Interviewer: The target is the ubiquinol-cytochrome c chaperone domain-containing protein from Alphaproteobacteria.

Target sequence: MSKYIKQINTQEEILYNNILLLSRNKLFYTKFDLIDTFQNRILLIFIHISFIFIKIKQDNKDQMYKIFYQKMFDLIFNNIESNMREIGYGDSVINKNMRFLTKIFYNILLNCEKYKEMKVTAKNIFFNKYLEQNNIKNINNNKGIIEYFNEYVAFCFDLGSDSVLKGELKFNYK

Starting minibinder: LKEIIKEFKDLLQAIRKSSSGTISEKLFERFRKIYERFARKKGLKITDKGLRRFFLKRFLLREGSKDEEE

In silico complex, binder last:
Amino acid sequence: MSKYIKQINTQEEILYNNILLLSRNKLFYTKFDLIDTFQNRILLIFIHISFIFIKIKQDNKDQMYKIFYQKMFDLIFNNIESNMREIGYGDSVINKNMRFLTKIFYNILLNCEKYKEMKVTAKNIFFNKYLEQNNIKNINNNKGIIEYFNEYVAFCFDLGSDSVLKGELKFNYK
Amino acid sequence: LKEIIKEFKDLLQAIRKSSSGTISEKLFERFRKIYERFARKKGLKITDKGLRRFFLKRFLLREGSKDEEE
Repeated sequence: MSKYIKQINTQEEILYNNILLLSRNKLFYTKFDLIDTFQNRILLIFIHISFIFIKIKQDNKDQMYKIFYQKMFDLIFNNIESNMREIGYGDSVINKNMRFLTKIFYNILLNCEKYKEMKVTAKNIFFNKYLEQNNIKNINNNKGIIEYFNEYVAFCFDLGSDSVLKGELKFNYK
Repeated sequence: LKEIIKEFKDLLQAIRKSSSGTISEKLFERFRKIYERFARKKGLKITDKGLRRFFLKRFLLREGSKDEEE
């Protein structure tokens, strides 16, 4: 089976699967108090991929990455659409949700662009705005999420752009 | 087409300079309308996928690059 479909696993598909694995970390729901919803799962993917996109841009590799960005973006949104169809959503609901998620992605990307310069209070506001939690009355409740993404950003900064293009995203949060 | 692309990039730069740095629903509609004008001039079908690609390219490529022209 794998030999018949191994040509399907492009560098973009390998990276996407690694982003998906990171975004599915149970710590987000068991330790960081996020509600396990379809939207939270998607927005975690958006945050993880946004830092990759920003890293590559910071490396001044725009020309090499034009097609990569487009392929990664298409993979993410095509999988979201497929998941909605598997749940049984009709075309009207899917289209409405895809437009909503597009706007949110742009906002997440803009926030992630500024993330390294944000104070802890601004990081709290960012995560509270996009990731739904069980307890929303404590603005500092995002300590775990902030530590996670601070480490992830540092990992992405140290990653070589060639490693990203090969799909080598071996981040381990402890 | 250069003027439409410039309008998009100027709006995005203005958002980056603002203290909030966020795209409201009203601002998102402005981006969509700019994309729609671009697509109509190119004879392209207006789609949400096309909007996502149009925005992503302008967000990630450097200003003044000839590769930003499509």

All structures and binding outcomes here are computed, not measured.

Where does the binder mutant L60P land relative to the start, our first reference?

Designer: Below it in predicted binding. L60, in the binder's third helix, rests against target F53 and Y69. With proline, the binder cannot be placed reliably, perhaps because proline both distorts the helix and gives up leucine's hydrophobic reach.

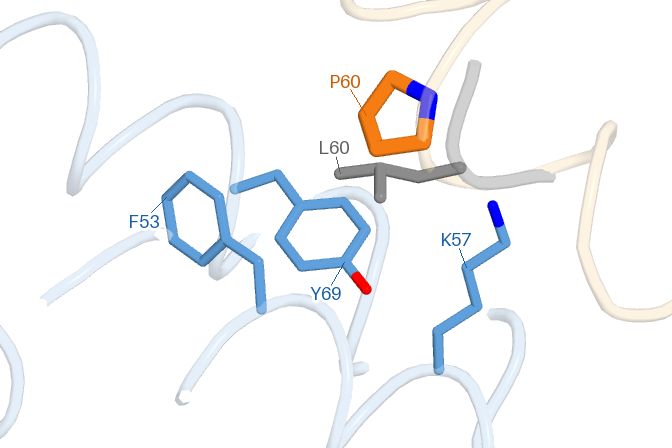
L60P near target F53, K57 and Y69, with the old side chain gray, the new one orange and target residues blue. The close-ups each come from a single predicted structure, whose polar contacts are dashed; some don't hold up in repeat predictions, and the text doesn't count them.

Interviewer: Does R53E make it bind better?

Designer: No, predicted binding stays about the same, so we keep R53. Its salt bridge to target D74 gives way to two neighbouring negative charges, which suggests that the bridge contributes little.

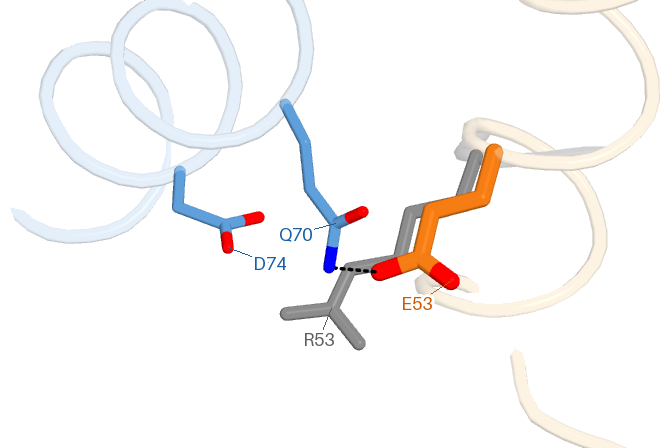
R53E beside target Q70 and D74.

Interviewer: Does L56S show enhanced affinity?

Designer: No, predicted affinity is greatly diminished. L56 nestles among target F53, Y69 and F73, and the mutant has no dependable bound structure. Serine is probably too small and polar for this aromatic patch.

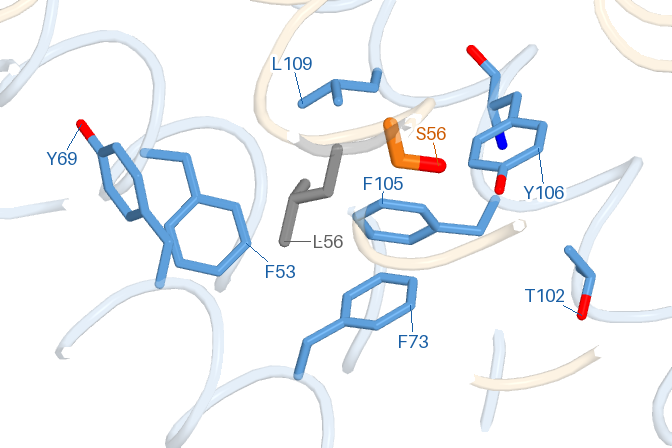
L56S laid onto the reference pose, among target F53, Y69, F73 and Y106.

Interviewer: Where does R52I/F59R stand?

Designer: Far behind the reference in modelled binding, with its placement uncertain. R52 lies along target F73, F77 and T102, while F59 covers target L109 and L110. A charge against those leucines could be costly, but neither mutation is tested alone.

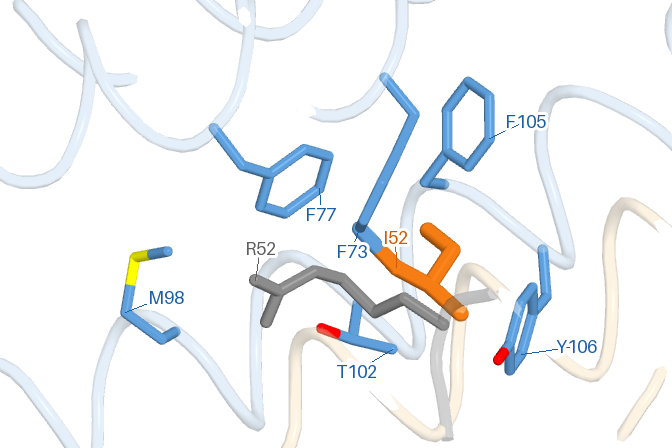
R52I near target F73, F77, T102 and Y106.

Interviewer: Where does L12P/D48A/L61K land?

Designer: Far below the reference, as predicted binding goes, and no clear binding arrangement emerges. The mutations put proline in the first helix, remove D48's salt bridge to target R99, and replace a loop leucine touching target D62. Any of them could contribute.

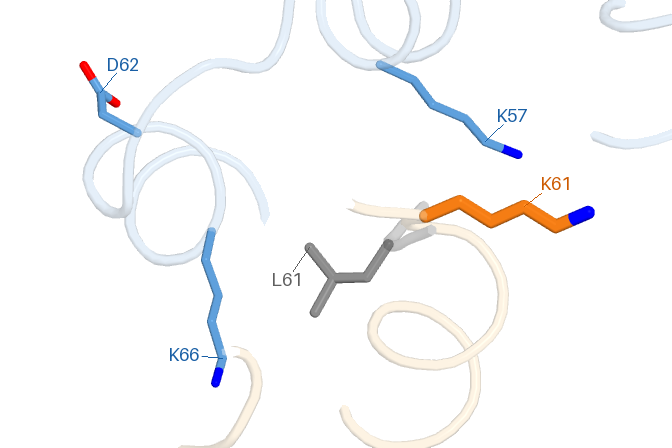
L61K near target K57, D62 and K66.

Interviewer: Does R52I/R53T/L60Y improve binding?

Designer: No, it is predicted to bind worse. I52 and Y60 retain their predecessors' contacts, while T53 touches target Q70 instead of pairing with D74. Elsewhere, binder D48 loses its salt bridge and R62 loses hydrogen bonds, so the cost may lie in polar contacts.

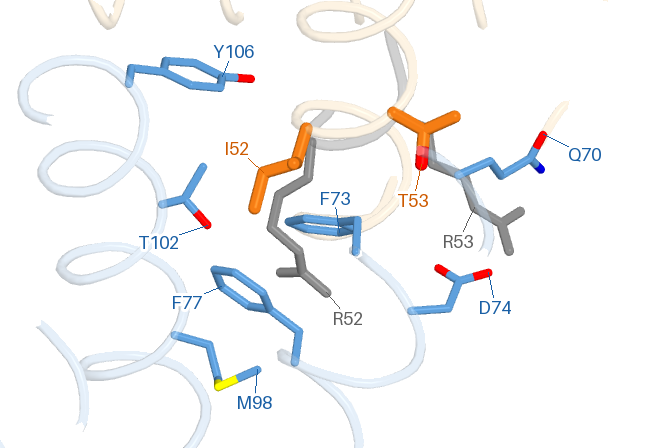
R52I/R53T near target Q70, F73, D74 and F77.

Interviewer: Is affinity enhanced with G21N?

Designer: Yes, greatly in the prediction, and this mutant becomes the reference. The loop glycine only grazes target L110 and K114. Asparagine sits against target N111, with a backbone hydrogen bond there and a hydrogen bond to K114. Binder S20 and T22 gain hydrogen bonds to target K114 and K129, respectively, suggesting that the whole loop settles into place.

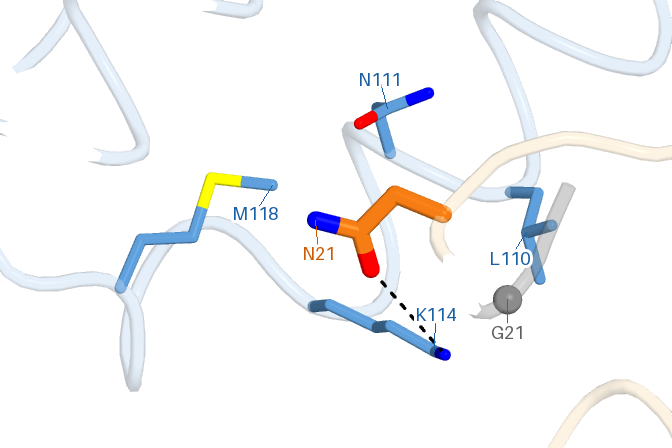
G21N beside target L110, N111 and K114.

Interviewer: Where does R53F stand against that new reference?

Designer: Behind it in computed binding. Phenylalanine adds contact with target F73 but loses the D74 salt bridge, and the binder's N21 loop rearranges its hydrogen bonds. Since glutamate is tolerated here, the bulky ring seems a likelier cause than the lost charge.

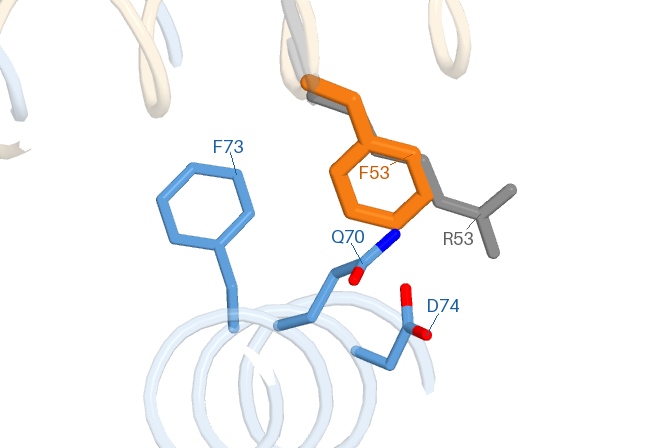
R53F beside target Q70, F73 and D74.

Interviewer: Where does R16K/R62A land?

Designer: Far below the reference in predicted affinity. K16 preserves the salt bridge to target E113, while position 62 trades a hydrogen bond to target K57's backbone for one involving D62. Binder S18, S20 and N21 lose backbone hydrogen bonds, though the contacts do not clearly explain so large a drop.

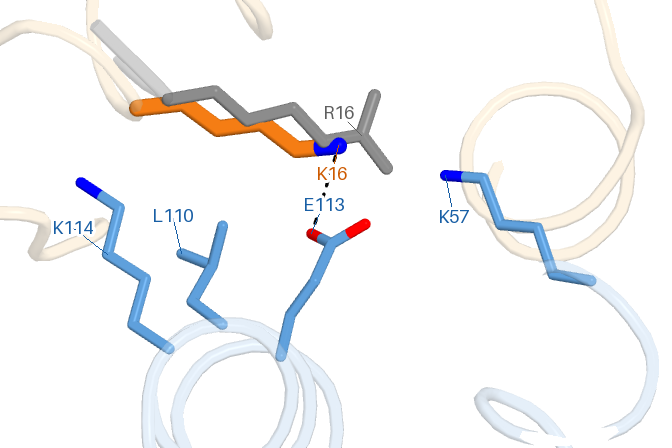
R16K near target K57, L110, E113 and K114.

Interviewer: Does F59W make it bind better?

Designer: No, modelled binding is much worse. F59 fits against target L109, L110 and E113. Tryptophan leaves L110, reaches target F53, I54 and Y69, and hydrogen-bonds to E113. Meanwhile, binder S20 and N21 lose their hydrogen bonds to target K114. The larger ring may gain its contacts by shifting the rest of the binder.

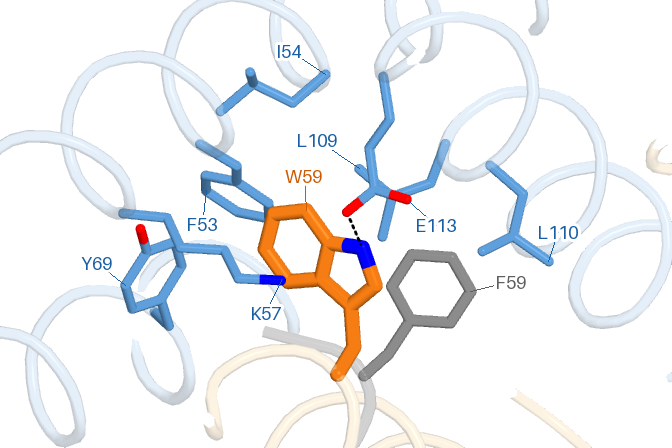
F59W among target F53, I54, Y69, L109, L110 and E113.

Interviewer: Does I23M/F28I/F59Y show enhanced affinity?

Designer: No, expected affinity is sharply diminished. M23 keeps the backbone hydrogen bond to target N107, but I28 loses touch with target Y106. Y59, like tryptophan, gives up target L110 and hydrogen-bonds to E113. That resemblance is suggestive, though it does not single out tyrosine.

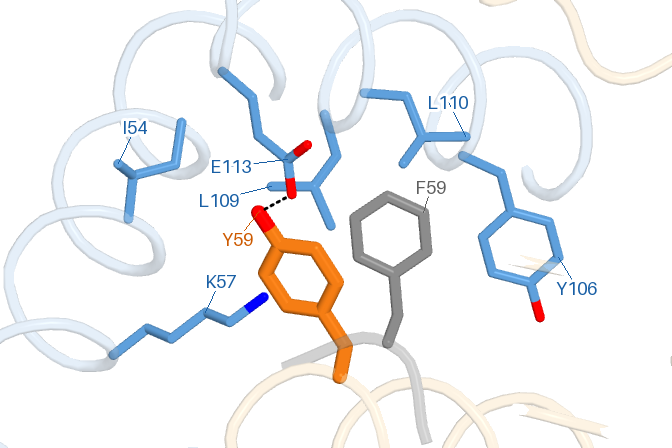
F59Y near target K57, L109, L110 and E113.

Interviewer: Where does N21S stand?

Designer: Behind the reference in predicted binding. Serine still hydrogen-bonds to target K114 but loses N111, and binder S20 and T22 lose their hydrogen bonds. The shorter side chain may support this loop less well.

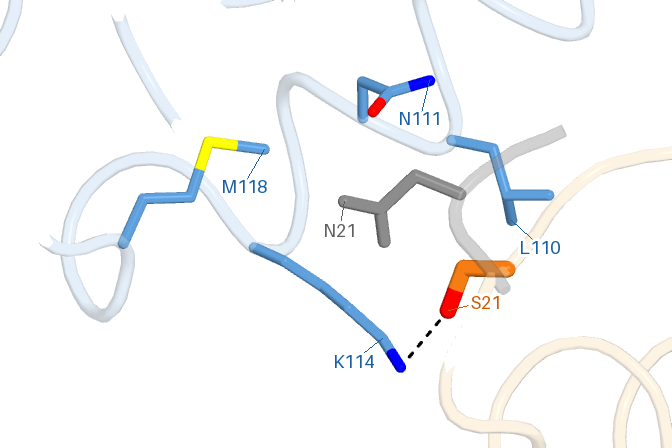
N21S beside target N111 and K114.

Interviewer: Where does N21M/F55M land?

Designer: Above the reference in computed binding, so both mutations carry forward. M21 replaces asparagine's hydrogen bonds with close contact against target L110 and K114, while M55 meets target Y106 as phenylalanine does. Binder L61 and S65 also gain contacts with target Q63. Either mutation could account for the gain.

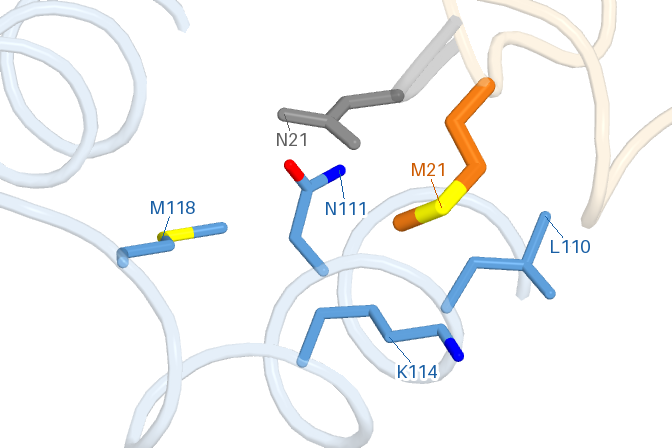
N21M beside target L110, N111 and K114.

Interviewer: Does F28V/M55R/L56M improve binding?

Designer: No, predicted binding falls steeply, and the bound position becomes uncertain. The mutations shrink the side chain against target T102 and K103, put a charge beside Y106, and replace the leucine in the aromatic patch. Each could plausibly disrupt the fit.

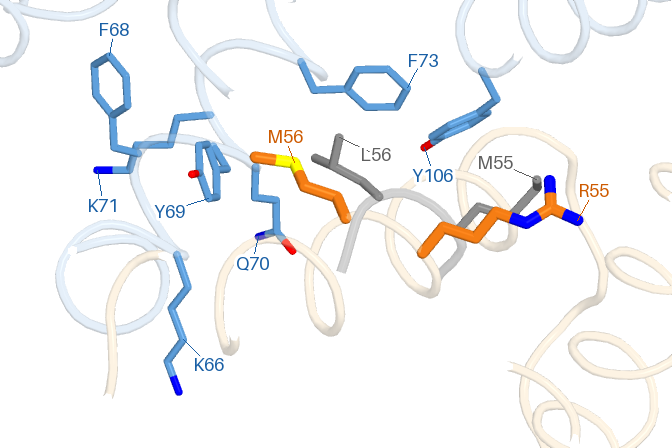
M55R/L56M laid onto the reference pose, near target Y69, F73 and Y106.

Interviewer: Is affinity enhanced with M21N/S24D/S65E?

Designer: Yes, predicted affinity is enhanced, making this the reference. N21 now hydrogen-bonds to the backbone of target L110, and D24, like serine, only brushes target K103. E65 exchanges a hydrogen bond to target Q63 for a salt bridge to K66. Added negative charge may suit this lysine-rich surface, but the individual effects cannot be separated.

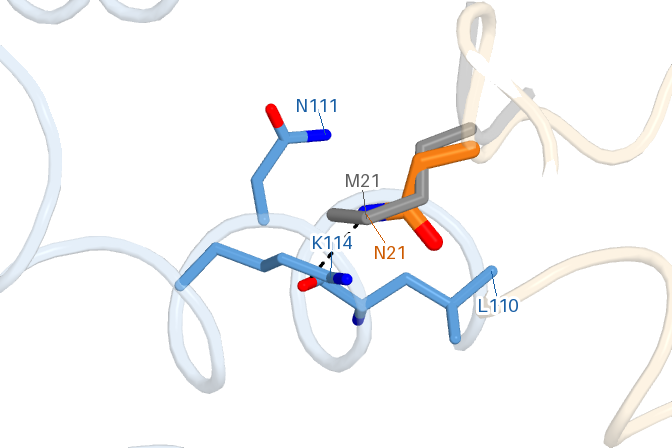
M21N beside target L110, N111 and K114.

Interviewer: Where does R53Y/F59W stand?

Designer: Far behind the reference in modelled binding. Y53 replaces the salt bridge to target D74 with a hydrogen bond. W59 again reaches target F53, while binder L56 and L60 lose contact with it, as though crowded out. That fits tryptophan's result alone, though tyrosine may contribute.

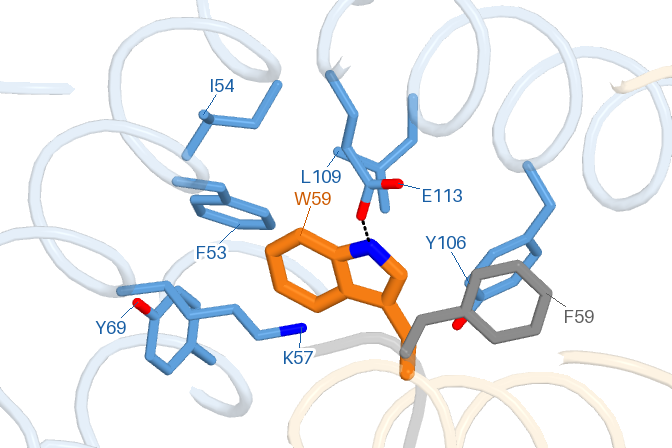
F59W among target F53, I54, Y69 and E113.

Interviewer: Where does M55K/R62W land?

Designer: Far below the reference in predicted binding, without a trustworthy bound structure. M55 leans on target Y106, and R62 lies against target K57 and K61. A charge at the first site or a bulky ring at the second could be responsible.

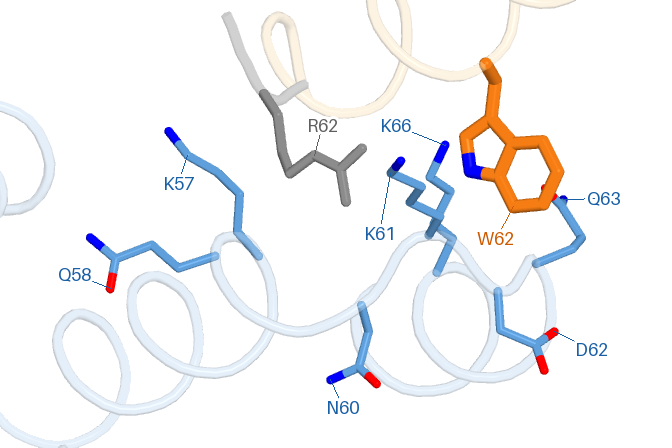
R62W laid onto the reference pose, near target K57, N60, K61 and D62.

Interviewer: Which design comes out best overall?

Designer: The one carrying G21N/S24D/F55M/S65E relative to the start. It is predicted to bind far better than the start, with a confidently modelled interface.

Its sequence: LKEIIKEFKDLLQAIRKSSSNTIDEKLFERFRKIYERFARKKGLKITDKGLRRFMLKRFLLREGEKDEEE

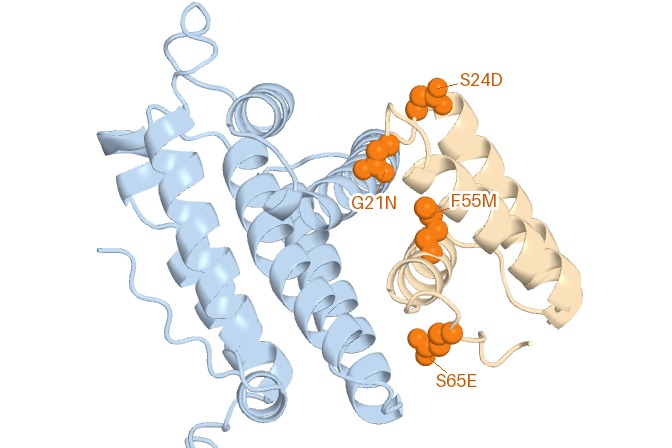
The final complex, with the target pale blue, the binder pale orange and side chains that differ from the start as orange spheres.

Interviewer: What does this target want from a binder?

Designer: The predictions favor a hydrophobic helix face with closely matched side chain sizes. Leucines at binder positions 56 and 60 meet the aromatic patch around target F53 and Y69. Phenylalanine at 59 covers target L109 and L110, methionine or phenylalanine at 55 meets target Y106, and R52 stretches along target F73 and F77.

Beside that core, they favor asparagine over glycine or serine at binder position 21, with methionine also accommodated alongside F55M. The best design retains F28 against target T102 and K103, and pairs binder R16, E25, D48 and E65 with target E113, K103, R99 and K66, respectively, though none of these is tested alone. The charge at binder position 53 appears to matter little.

The predictions disfavor proline at 60, serine at 56, phenylalanine at 53 and tryptophan at 59, even where a ring adds contacts. Positive charge at 55 or 59 also looks unfavorable, although that evidence comes only from combined mutations.